Client: The target is a DUF2694 domain-containing protein from Actinomycetes: MSEAPSTDYDTVVFEVASRDESIVVAVGRSGNSLGVELQAAAMQLSDAELANRIIKLNTLAHLRSQLALRQEWEAQHVTVSSALPTKDQVASYEALIDF

The starting antibody Fv, numbered sequentially along each chain, is: VH: QITLKESGPTLVKPTQTLTLTCSFSGFPLGTKRMSIGWIRQPPGKALEWLALIYLLVDGPHTTSLKTRLTISKDTSKNQVVLTMTNMDPVDTATYYCARLGRGSRYPFLALDIWGQGTTVTVSS VL: ELVLTQPPSVSAAPGQKVTISCSGSSSDIDLDDVSWYQQLPGTAPKLLIYDNNKRPSGIPDRFSGSKSGTSATLGITGLQTGDEADYYCGTFRDSLNAWVFGGGTELTVL

The predicted pose of the binder on its target:
């Protein structure tokens, strides 16, 4: 099993937080989870509400990683699959998050 | 009030490794949410982005397109460290660290707090 | 790749106004979240404008910003000799986790 390169120059992070910053999620370029941080205000939520918020923030982070891929390909004049979200689609999802 | 200060050698010989430290203080109690970037400016020239590190989550770090750069953090000391190997006279510049200020969620809005800069000369 | 182009220099007399442009090289990439930095001689850059048109606390309202499509503009009214500086635009590229800066504009107040 080979170790992945330890240099960070190829790694991109997409970080998203709740408005009170009590929940922060991060994903990598492929949408893989890089972590979740919870602060005291998040610990006052019910388990179900906390899970819902983490899922929504993680979904937004993943959508942003996919939008970044679209933009990279468009900048190179590559035809982009309709499966990648547009800027407007990501903004529409973000608008549904009221925390 | 949050402050940043760069420190490190002012003179480095070609081929040597440069290590710069960004020290930060004055954070509100109970928060560590901060991302730090490095920027350099050769004498009389424009700003050049070098690297970014996230302080919140210990995930993969992003560095510049240069393979000579490594960036790391020491949260116990409120420090970020930039290491650049194989220095060359063209790397002579003033080096700044700066905080990446954030809007709601993402993306970053600005480099809102800058250190004073440290000038590094690479000469035999 | 995105390149931000600024005029190398601008000048105007005290009390007048000046604009500094920042033009993106790609018609496929709208500029967004543009920030502007002032660098007085011998000092570190300082944030003047963020989020295209917002001023941080302490920046007087004679500094303004605007954005349209692939272009952004810094406006300075009521020019003072203390405004002589280099001015840089910048934007963050999500796909690179990196800032892209313009080449800078030297403002001279005559």
């Amino acid at each position: 099993m080979s170790e992945a390169p330890s240099t960070d120059y190829d790694t991109v992070v997409f970080e998203v937080a709740s408005r009170d910053e009590s929940i922060v999620v991060a994903v990598g370029r492929s949408g893989n989870s890089l972590g979740v941080e919870l602060q005291a205000a998040a610990m006052q939520l019910s388990d179900a509400e906390l899970a819902n918020r983490i899922i929504k923030l993680n979904t937004l982070a993943h959508l942003r990683s996919q939008l970044a891929l679209r933009q990279e390909w468009e900048a190179q004049h590559v035809t982009v699959s309709s499966a990648l979200p547009t800027k407007d689609q990501v903004a529409s999802y973000e608008a549904l998050i009221d925390f | 009030q949050i402050t940043l200060k760069e420190s490190g050698p002012t003179l480095v010989k070609p081929t040597q490794t440069l290590t710069l430290t960004c020290s930060f203080s004055g954070f509100p109690l109970g928060t560590k949410r901060m991302s730090i970037g490095w920027i350099r400016q050769p004498p009389g020239k424009a700003l050049e982005w070098l690297a970014l590190i996230y302080l919140l989550v210990d995930g993969p770090h992003t560095t510049s397109l240069k393979t000579r750069l490594t960036i790391s953090k020491d949260t116990s000391k409120n420090q970020v460290v930039l290491t650049m190997t194989n220095m060359d006279p063209v790397d002579t510049a003033t080096y700044y660290c700066a905080r990446l200020g954030r809007g709601s969620r993402y993306p970053f809005l600005a480099l809102d707090i800058w250190g004073q800069g440290t000038t590094v000369t690479v000469s035999s | 790749e995105l390149v931000l182009t600024q005029p190398p220099s601008v000048s105007a007399a005290p009390g007048q106004k000046v604009t500094i442009s920042c033009s993106g090289s790609s018609s496929d990439i709208d500029l967004d979240d543009v920030s502007w930095y002032q660098q007085l001689p011998g000092t570190a850059p300082k944030l003047l404008i963020y989020d295209n048109n917002k001023r941080p606390s302490g920046i007087p309202d004679r500094f303004s910003g605007s954005k349209s499509g692939t272009s952004a503009t810094l406006g300075i009214t009521g020019l003072q000799t203390g405004d002589e500086a280099d001015y840089y635009c910048g934007t963050f590229r999500d796909s690179l986790n990196a800032w892209v800066f313009g080449g800078g504009t030297e403002l001279t107040v005559l």

Consultant: Every structure and binding outcome here is a computed prediction rather than a measurement.

Client: If heavy tyrosine 106 goes to asparagine and light serine 95 to aspartate, does binding suffer?

Consultant: Yes, predicted binding suffers. Originally, heavy Tyr106 rests against target Arg64, while light Ser95 meets target Ala68 and hydrogen-bonds through its backbone to Arg29. This candidate has no reliable pose, so the cause is unclear. The starting design remains the incumbent.

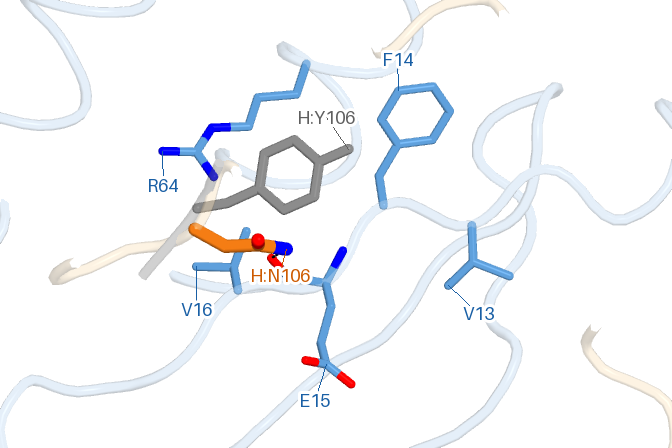
Heavy tyrosine 106 (gray) to asparagine (orange), with target Phe14, Glu15 and Arg64 (blue). In every panel, a dashed line is a polar contact in that particular model; the discussion ignores those that don't recur across predictions.

Client: How does heavy tyrosine 106 to arginine compare with the incumbent?

Consultant: It is predicted to bind comparably. Arginine only grazes target Arg64, where the ring lay. The pose moves, and the backbone of heavy Arg105 gains a hydrogen bond to Arg64, while heavy Arg33 loses packing against target Glu21. These may cancel out, and the incumbent stays.

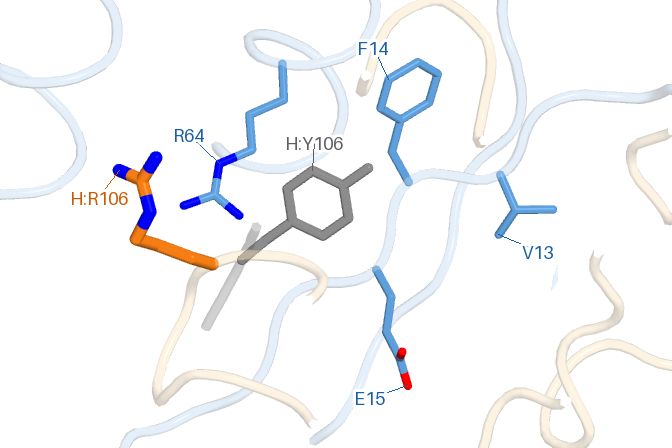
Heavy tyrosine 106 to arginine, with target Glu15 and Arg64.

Client: I need something at least as good as the incumbent. Does heavy arginine 102 to glutamate, with heavy arginine 105 to phenylalanine, qualify?

Consultant: No, its predicted binding falls short. Heavy Arg102 forms a salt bridge with target Glu15. Heavy Arg105 forms one with target Glu94 and hydrogen-bonds to the target backbone at Ala17, Ile97 and Phe99. Glutamate could repel Glu15, and a phenyl ring cannot replace those bonds, but without a dependable pose or separate changes, that is inference.

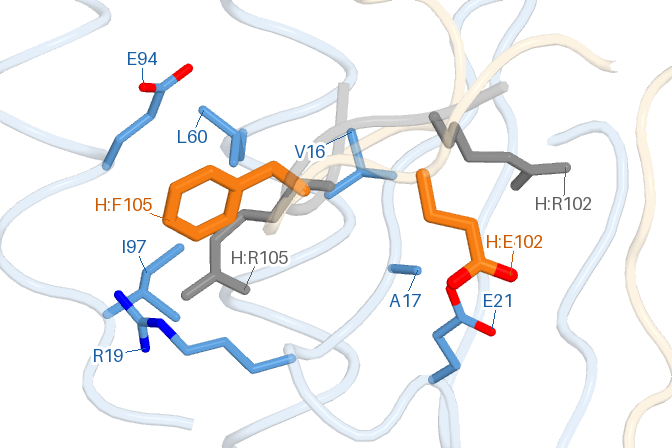
Heavy arginine 102 to glutamate and arginine 105 to phenylalanine, with target Ala17, Glu94 and Ile97.

Client: Does heavy valine 57 to phenylalanine make a weaker binder?

Consultant: No, a stronger one by prediction, and it becomes the incumbent. In CDR-H2, valine only brushes target Leu34, whereas phenylalanine lies across the target's strands at Val24, Ala26, Gly35 and Val36. These small, nonpolar residues plausibly suit a broad ring. The pose adjusts too, bringing heavy Pro60 against target Val13, and heavy Arg33 and Pro107 against target Glu15.

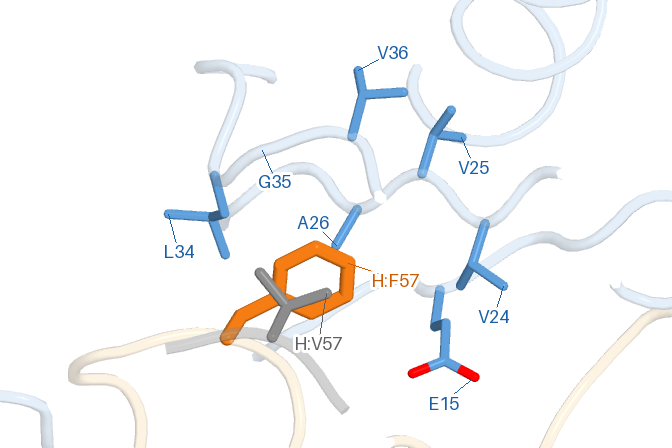
Heavy valine 57 to phenylalanine, with target Val24, Ala26, Gly35 and Val36.

Client: How does light aspartate 32 to glutamate look?

Consultant: Unremarkable, with predicted binding unchanged. Either acid at this CDR-L1 position forms a salt bridge with target Lys87, suggesting that the pairing tolerates extra length. The incumbent keeps aspartate.

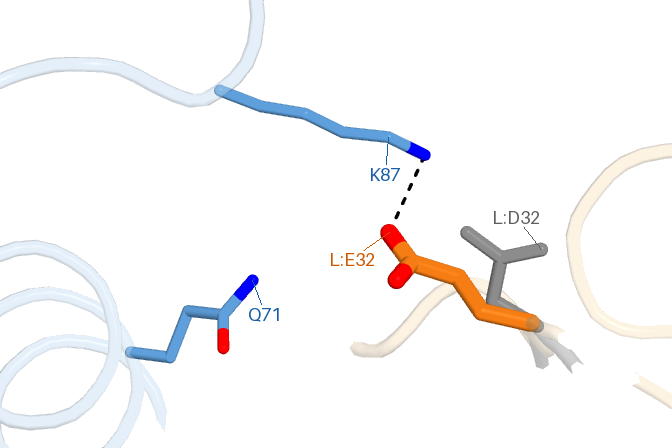
Light aspartate 32 to glutamate, with target Gln71 and Lys87.

Client: Is binding lower or higher after heavy arginine 33 to lysine?

Consultant: Lower, as modelled. This CDR-H1 arginine bridges to both target Glu15 and Glu21 and leans on Val24. In a shifted pose, lysine contacts target Glu21 and Gln39 and bonds to the Glu21 backbone, but forms neither salt bridge. Arginine's broad, forked tip probably matters beyond its charge.

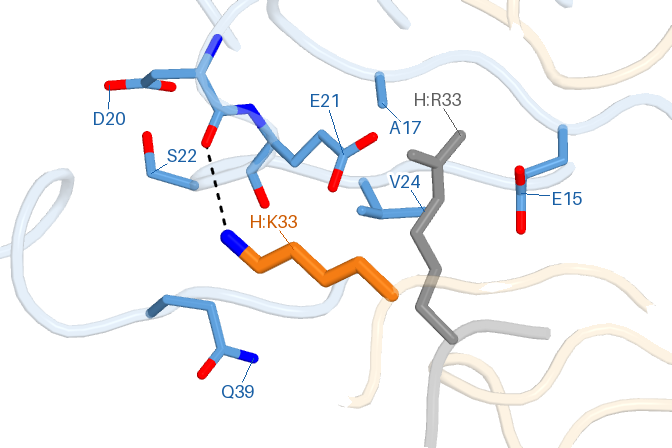
Heavy arginine 33 to lysine, with target Glu15, Glu21, Val24 and Gln39.

Client: Would binding suffer with heavy tyrosine 54 to phenylalanine and heavy tyrosine 106 to phenylalanine?

Consultant: No, it is expected to hold steady. Heavy Phe54 keeps the contact with target Val13 and adds Glu15. Heavy Phe106 still sits against target Val16, Leu60, Arg64 and Glu94, though the hydrogen bond to Glu94 goes. Neither hydroxyl seems essential, and the incumbent stays.

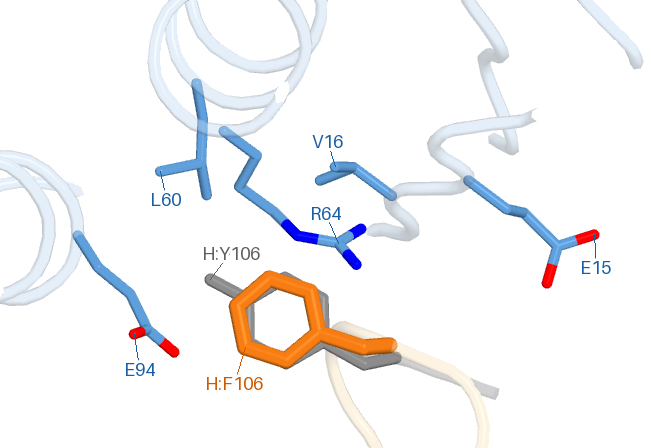
Heavy tyrosine 106 to phenylalanine, with target Val16, Leu60, Arg64 and Glu94.

Client: With heavy Phe57 in place, how does heavy tyrosine 106 to arginine compare?

Consultant: It is predicted to bind better and becomes the incumbent. Local contacts don't explain this, since arginine gives up the ring's packing and the bond to target Glu94, and merely skims Arg64. The benefit may lie elsewhere: heavy His61 gains a backbone-to-backbone hydrogen bond with target Thr11, and heavy Thr62 meets target Val12. The same change is neutral in the starting design, so its effect depends on context.

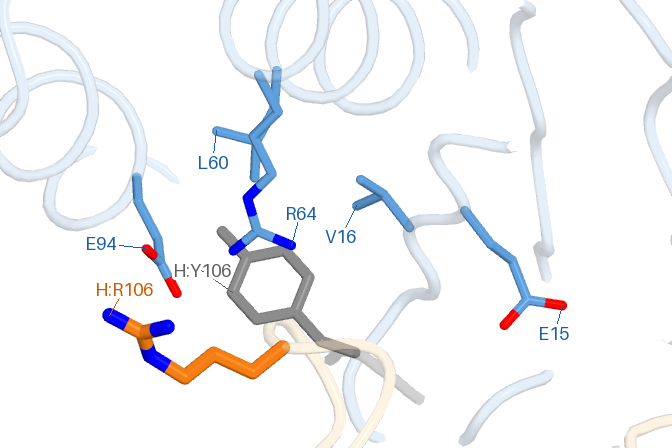
Heavy tyrosine 106 to arginine, with target Leu60, Arg64 and Glu94.

Client: Does heavy leucine 56 to histidine at least match the incumbent?

Consultant: No, it falls short in predicted binding. Leucine nestles against target Val24 and Glu37, while histidine instead hydrogen-bonds to target Glu15. The binder shifts, and neighbouring heavy Phe57 loses target Gly35 and Val36. The new polar bond apparently cannot repay the lost packing.

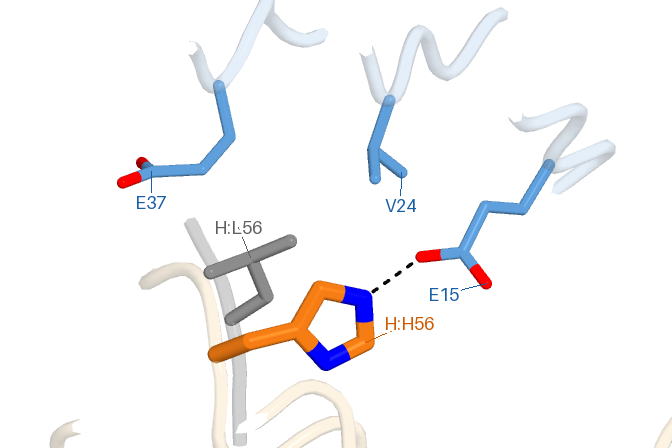
Heavy leucine 56 to histidine, with target Glu15, Val24 and Glu37.

Client: Does light aspartate 28 to asparagine weaken binding?

Consultant: No, computed binding is unchanged. Both side chains hydrogen-bond to target His77, so the negative charge seems dispensable. Asparagine also reaches the backbone of target Glu74, without evident benefit, and is not carried forward.

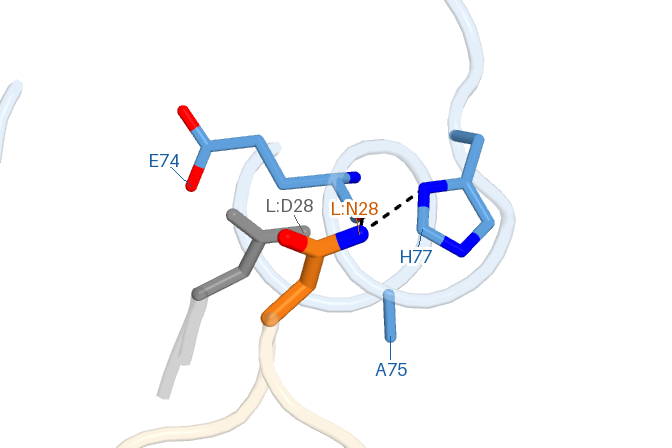
Light aspartate 28 to asparagine, with target Glu74 and His77.

Client: How does heavy leucine 56 to proline look?

Consultant: Very poor; predicted binding deteriorates sharply. Proline keeps target Glu37 but, like histidine, loses Val24. Its ring also constrains the backbone, which may disturb the following stretch: heavy His61, Thr62 and Lys66 lose interactions with target Thr11, Val12 and Asp10, respectively.

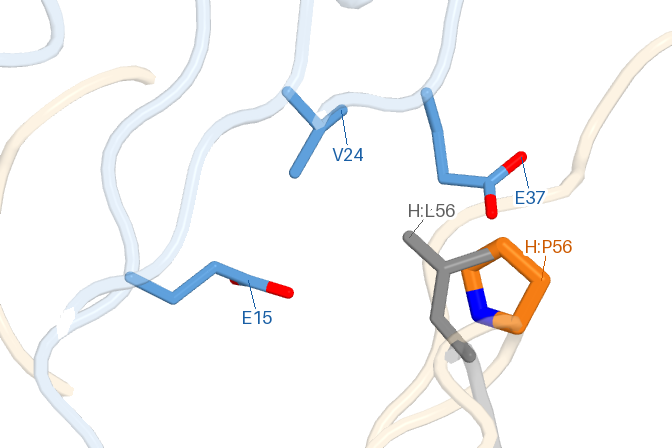
Heavy leucine 56 to proline, with target Val24 and Glu37.

Client: Is binding lower or higher after heavy arginine 105 to tyrosine and light aspartate 28 to histidine?

Consultant: Higher, by prediction, and both changes enter the incumbent. In CDR-H3, heavy Arg105 holds a positive charge close to target Arg19. Tyrosine replaces that likely repulsion with a hydrogen bond and packing. It also reaches target Leu60 and stays against Glu94 and Ile97, though bonds to the Ala17 and Ile97 backbones go. Light His28 loses aspartate's bond to target His77 and makes only glancing contact. The chemistry suits tyrosine, but no candidate isolates either change.

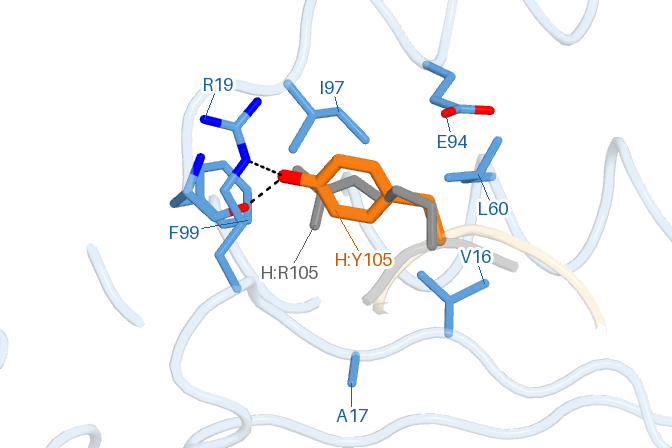
Heavy arginine 105 to tyrosine, with target Arg19, Leu60, Glu94 and Ile97.

Client: If heavy phenylalanine 57 goes to serine, does binding suffer?

Consultant: Yes, predicted binding suffers greatly. The ring covers target Val24 to Ala26 and Gly35 to Glu37, while small, polar serine scarcely reaches Glu37. The pose changes, and heavy Pro60 comes away from target Thr11 and Val13. Together with the valine comparison, this suggests that the ring anchors CDR-H2.

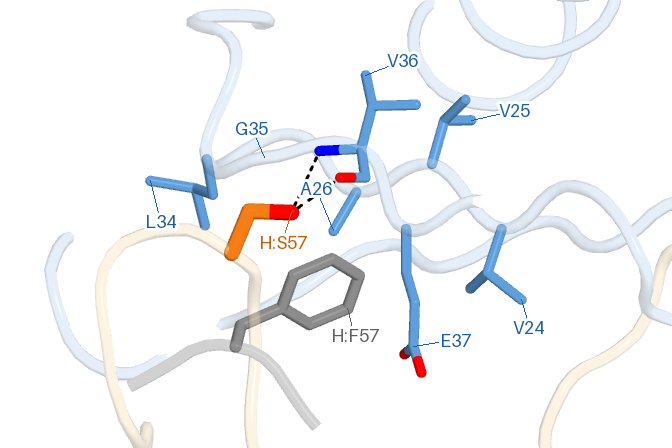
Heavy phenylalanine 57 to serine, with target Val24, Ala26, Val36 and Glu37.

Client: Following light aspartate 94 to tyrosine, how does the candidate compare?

Consultant: It is predicted to bind far worse than the incumbent. Either residue at this CDR-L3 position lies against target Phe14, but only aspartate forms a salt bridge with target Arg64. Heavy Thr62 and Thr63 also lose their hold on target Val12 and Asp10. Aromatic bulk seems a poor substitute for the charge pair.

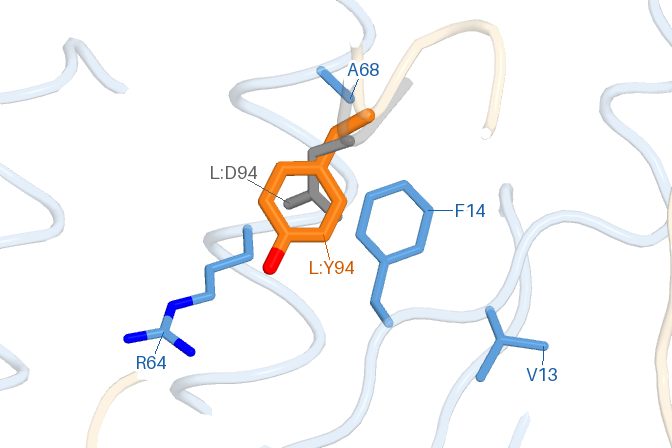
Light aspartate 94 to tyrosine, with target Phe14 and Arg64.

Client: Does heavy phenylalanine 57 to asparagine, with heavy arginine 106 to serine, clear the incumbent's bar?

Consultant: No, modelled binding falls short. Heavy Asn57 trades the ring's packing for a backbone hydrogen bond to target Glu37. Heavy Ser106 bonds through its backbone to target Glu94, which arginine only brushes. In the altered pose, heavy Arg33 swaps its bridges to target Glu15 and Glu21 for one to Glu37. Losing the ring is a plausible cause, though the two effects are not separated.

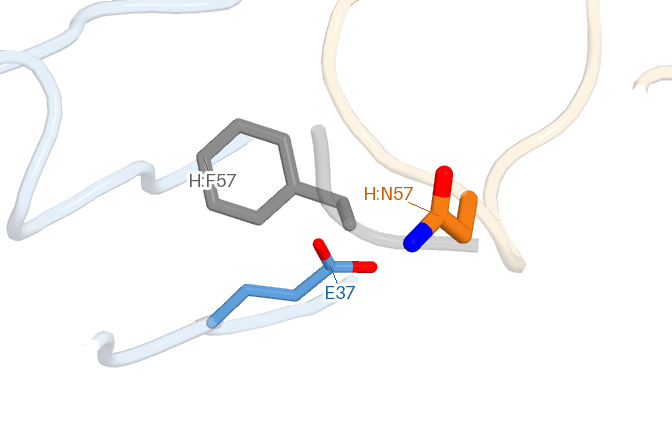
Heavy phenylalanine 57 to asparagine beside target Glu37, with the old binder laid onto the new pose.

Client: Do heavy proline 60 to tyrosine and light leucine 96 to tryptophan make a weaker binder?

Consultant: Yes, weaker by prediction. Heavy Tyr60 keeps target Val13 and gains Leu34, but loses proline's contact with Thr11. Light Trp96 reaches target Pro5 and Thr7, where leucine only grazes Val12. Meanwhile, heavy His61 and Thr63 lose backbone bonds to target Thr11 and Asp10. The added bulk may unsettle the fit along that loop, but neither change can be blamed alone.

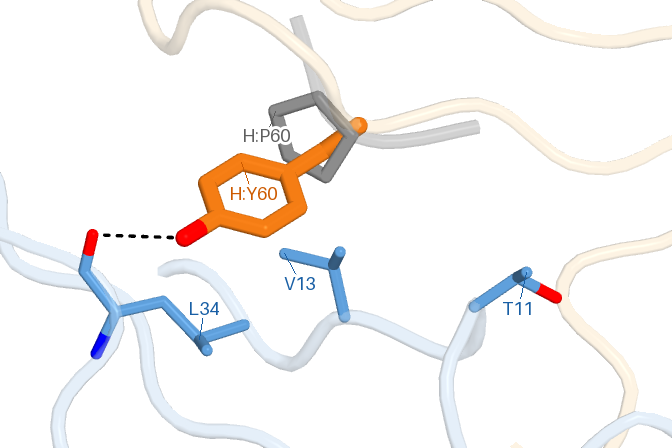
Heavy proline 60 to tyrosine, with target Thr11, Val13 and Leu34.

Client: Which design is best overall?

Consultant: The one combining heavy valine 57 to phenylalanine, heavy arginine 105 to tyrosine, heavy tyrosine 106 to arginine and light aspartate 28 to histidine. It is predicted to bind far better than the start, with moderate confidence in its interface. Its sequence is: VH: QITLKESGPTLVKPTQTLTLTCSFSGFPLGTKRMSIGWIRQPPGKALEWLALIYLLFDGPHTTSLKTRLTISKDTSKNQVVLTMTNMDPVDTATYYCARLGRGSYRPFLALDIWGQGTTVTVSS VL: ELVLTQPPSVSAAPGQKVTISCSGSSSHIDLDDVSWYQQLPGTAPKLLIYDNNKRPSGIPDRFSGSKSGTSATLGITGLQTGDEADYYCGTFRDSLNAWVFGGGTELTVL

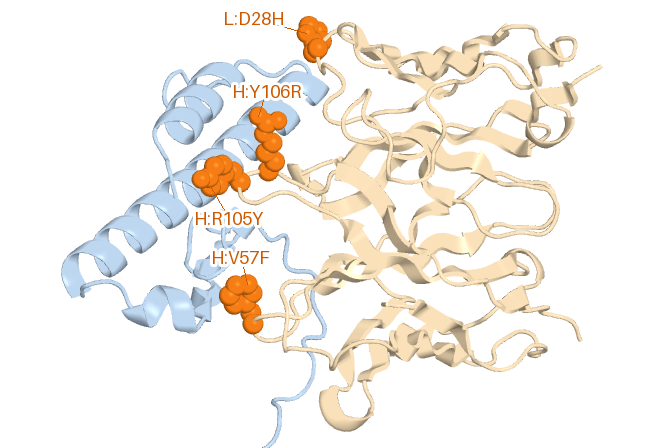
The final complex, with the target pale blue, the binder pale orange and side chains that differ from the start as orange spheres.

Client: What does this target want from a binder?

Consultant: The predictions favor hydrophobic cover over the target's strands, from phenylalanine at heavy 57 and leucine at heavy 56. They favor arginine at heavy 33 for target Glu15 and Glu21, and aspartate at light 94 for target Arg64. The best design also keeps heavy Arg102 paired with target Glu15 and an acid at light 32 for target Lys87. Beside target Arg19, it places an uncharged, hydrogen-bonding aromatic at heavy 105. There is some latitude at heavy 54 and light 28, while the value of arginine at heavy 106 depends on context.

The predictions disfavor small polar residues at heavy 57, proline or histidine at heavy 56, lysine at heavy 33 and tyrosine at light 94. They also suggest protecting the heavy chain's contacts along target Asp10 to Val13, which several weaker candidates lose even while gaining contacts elsewhere.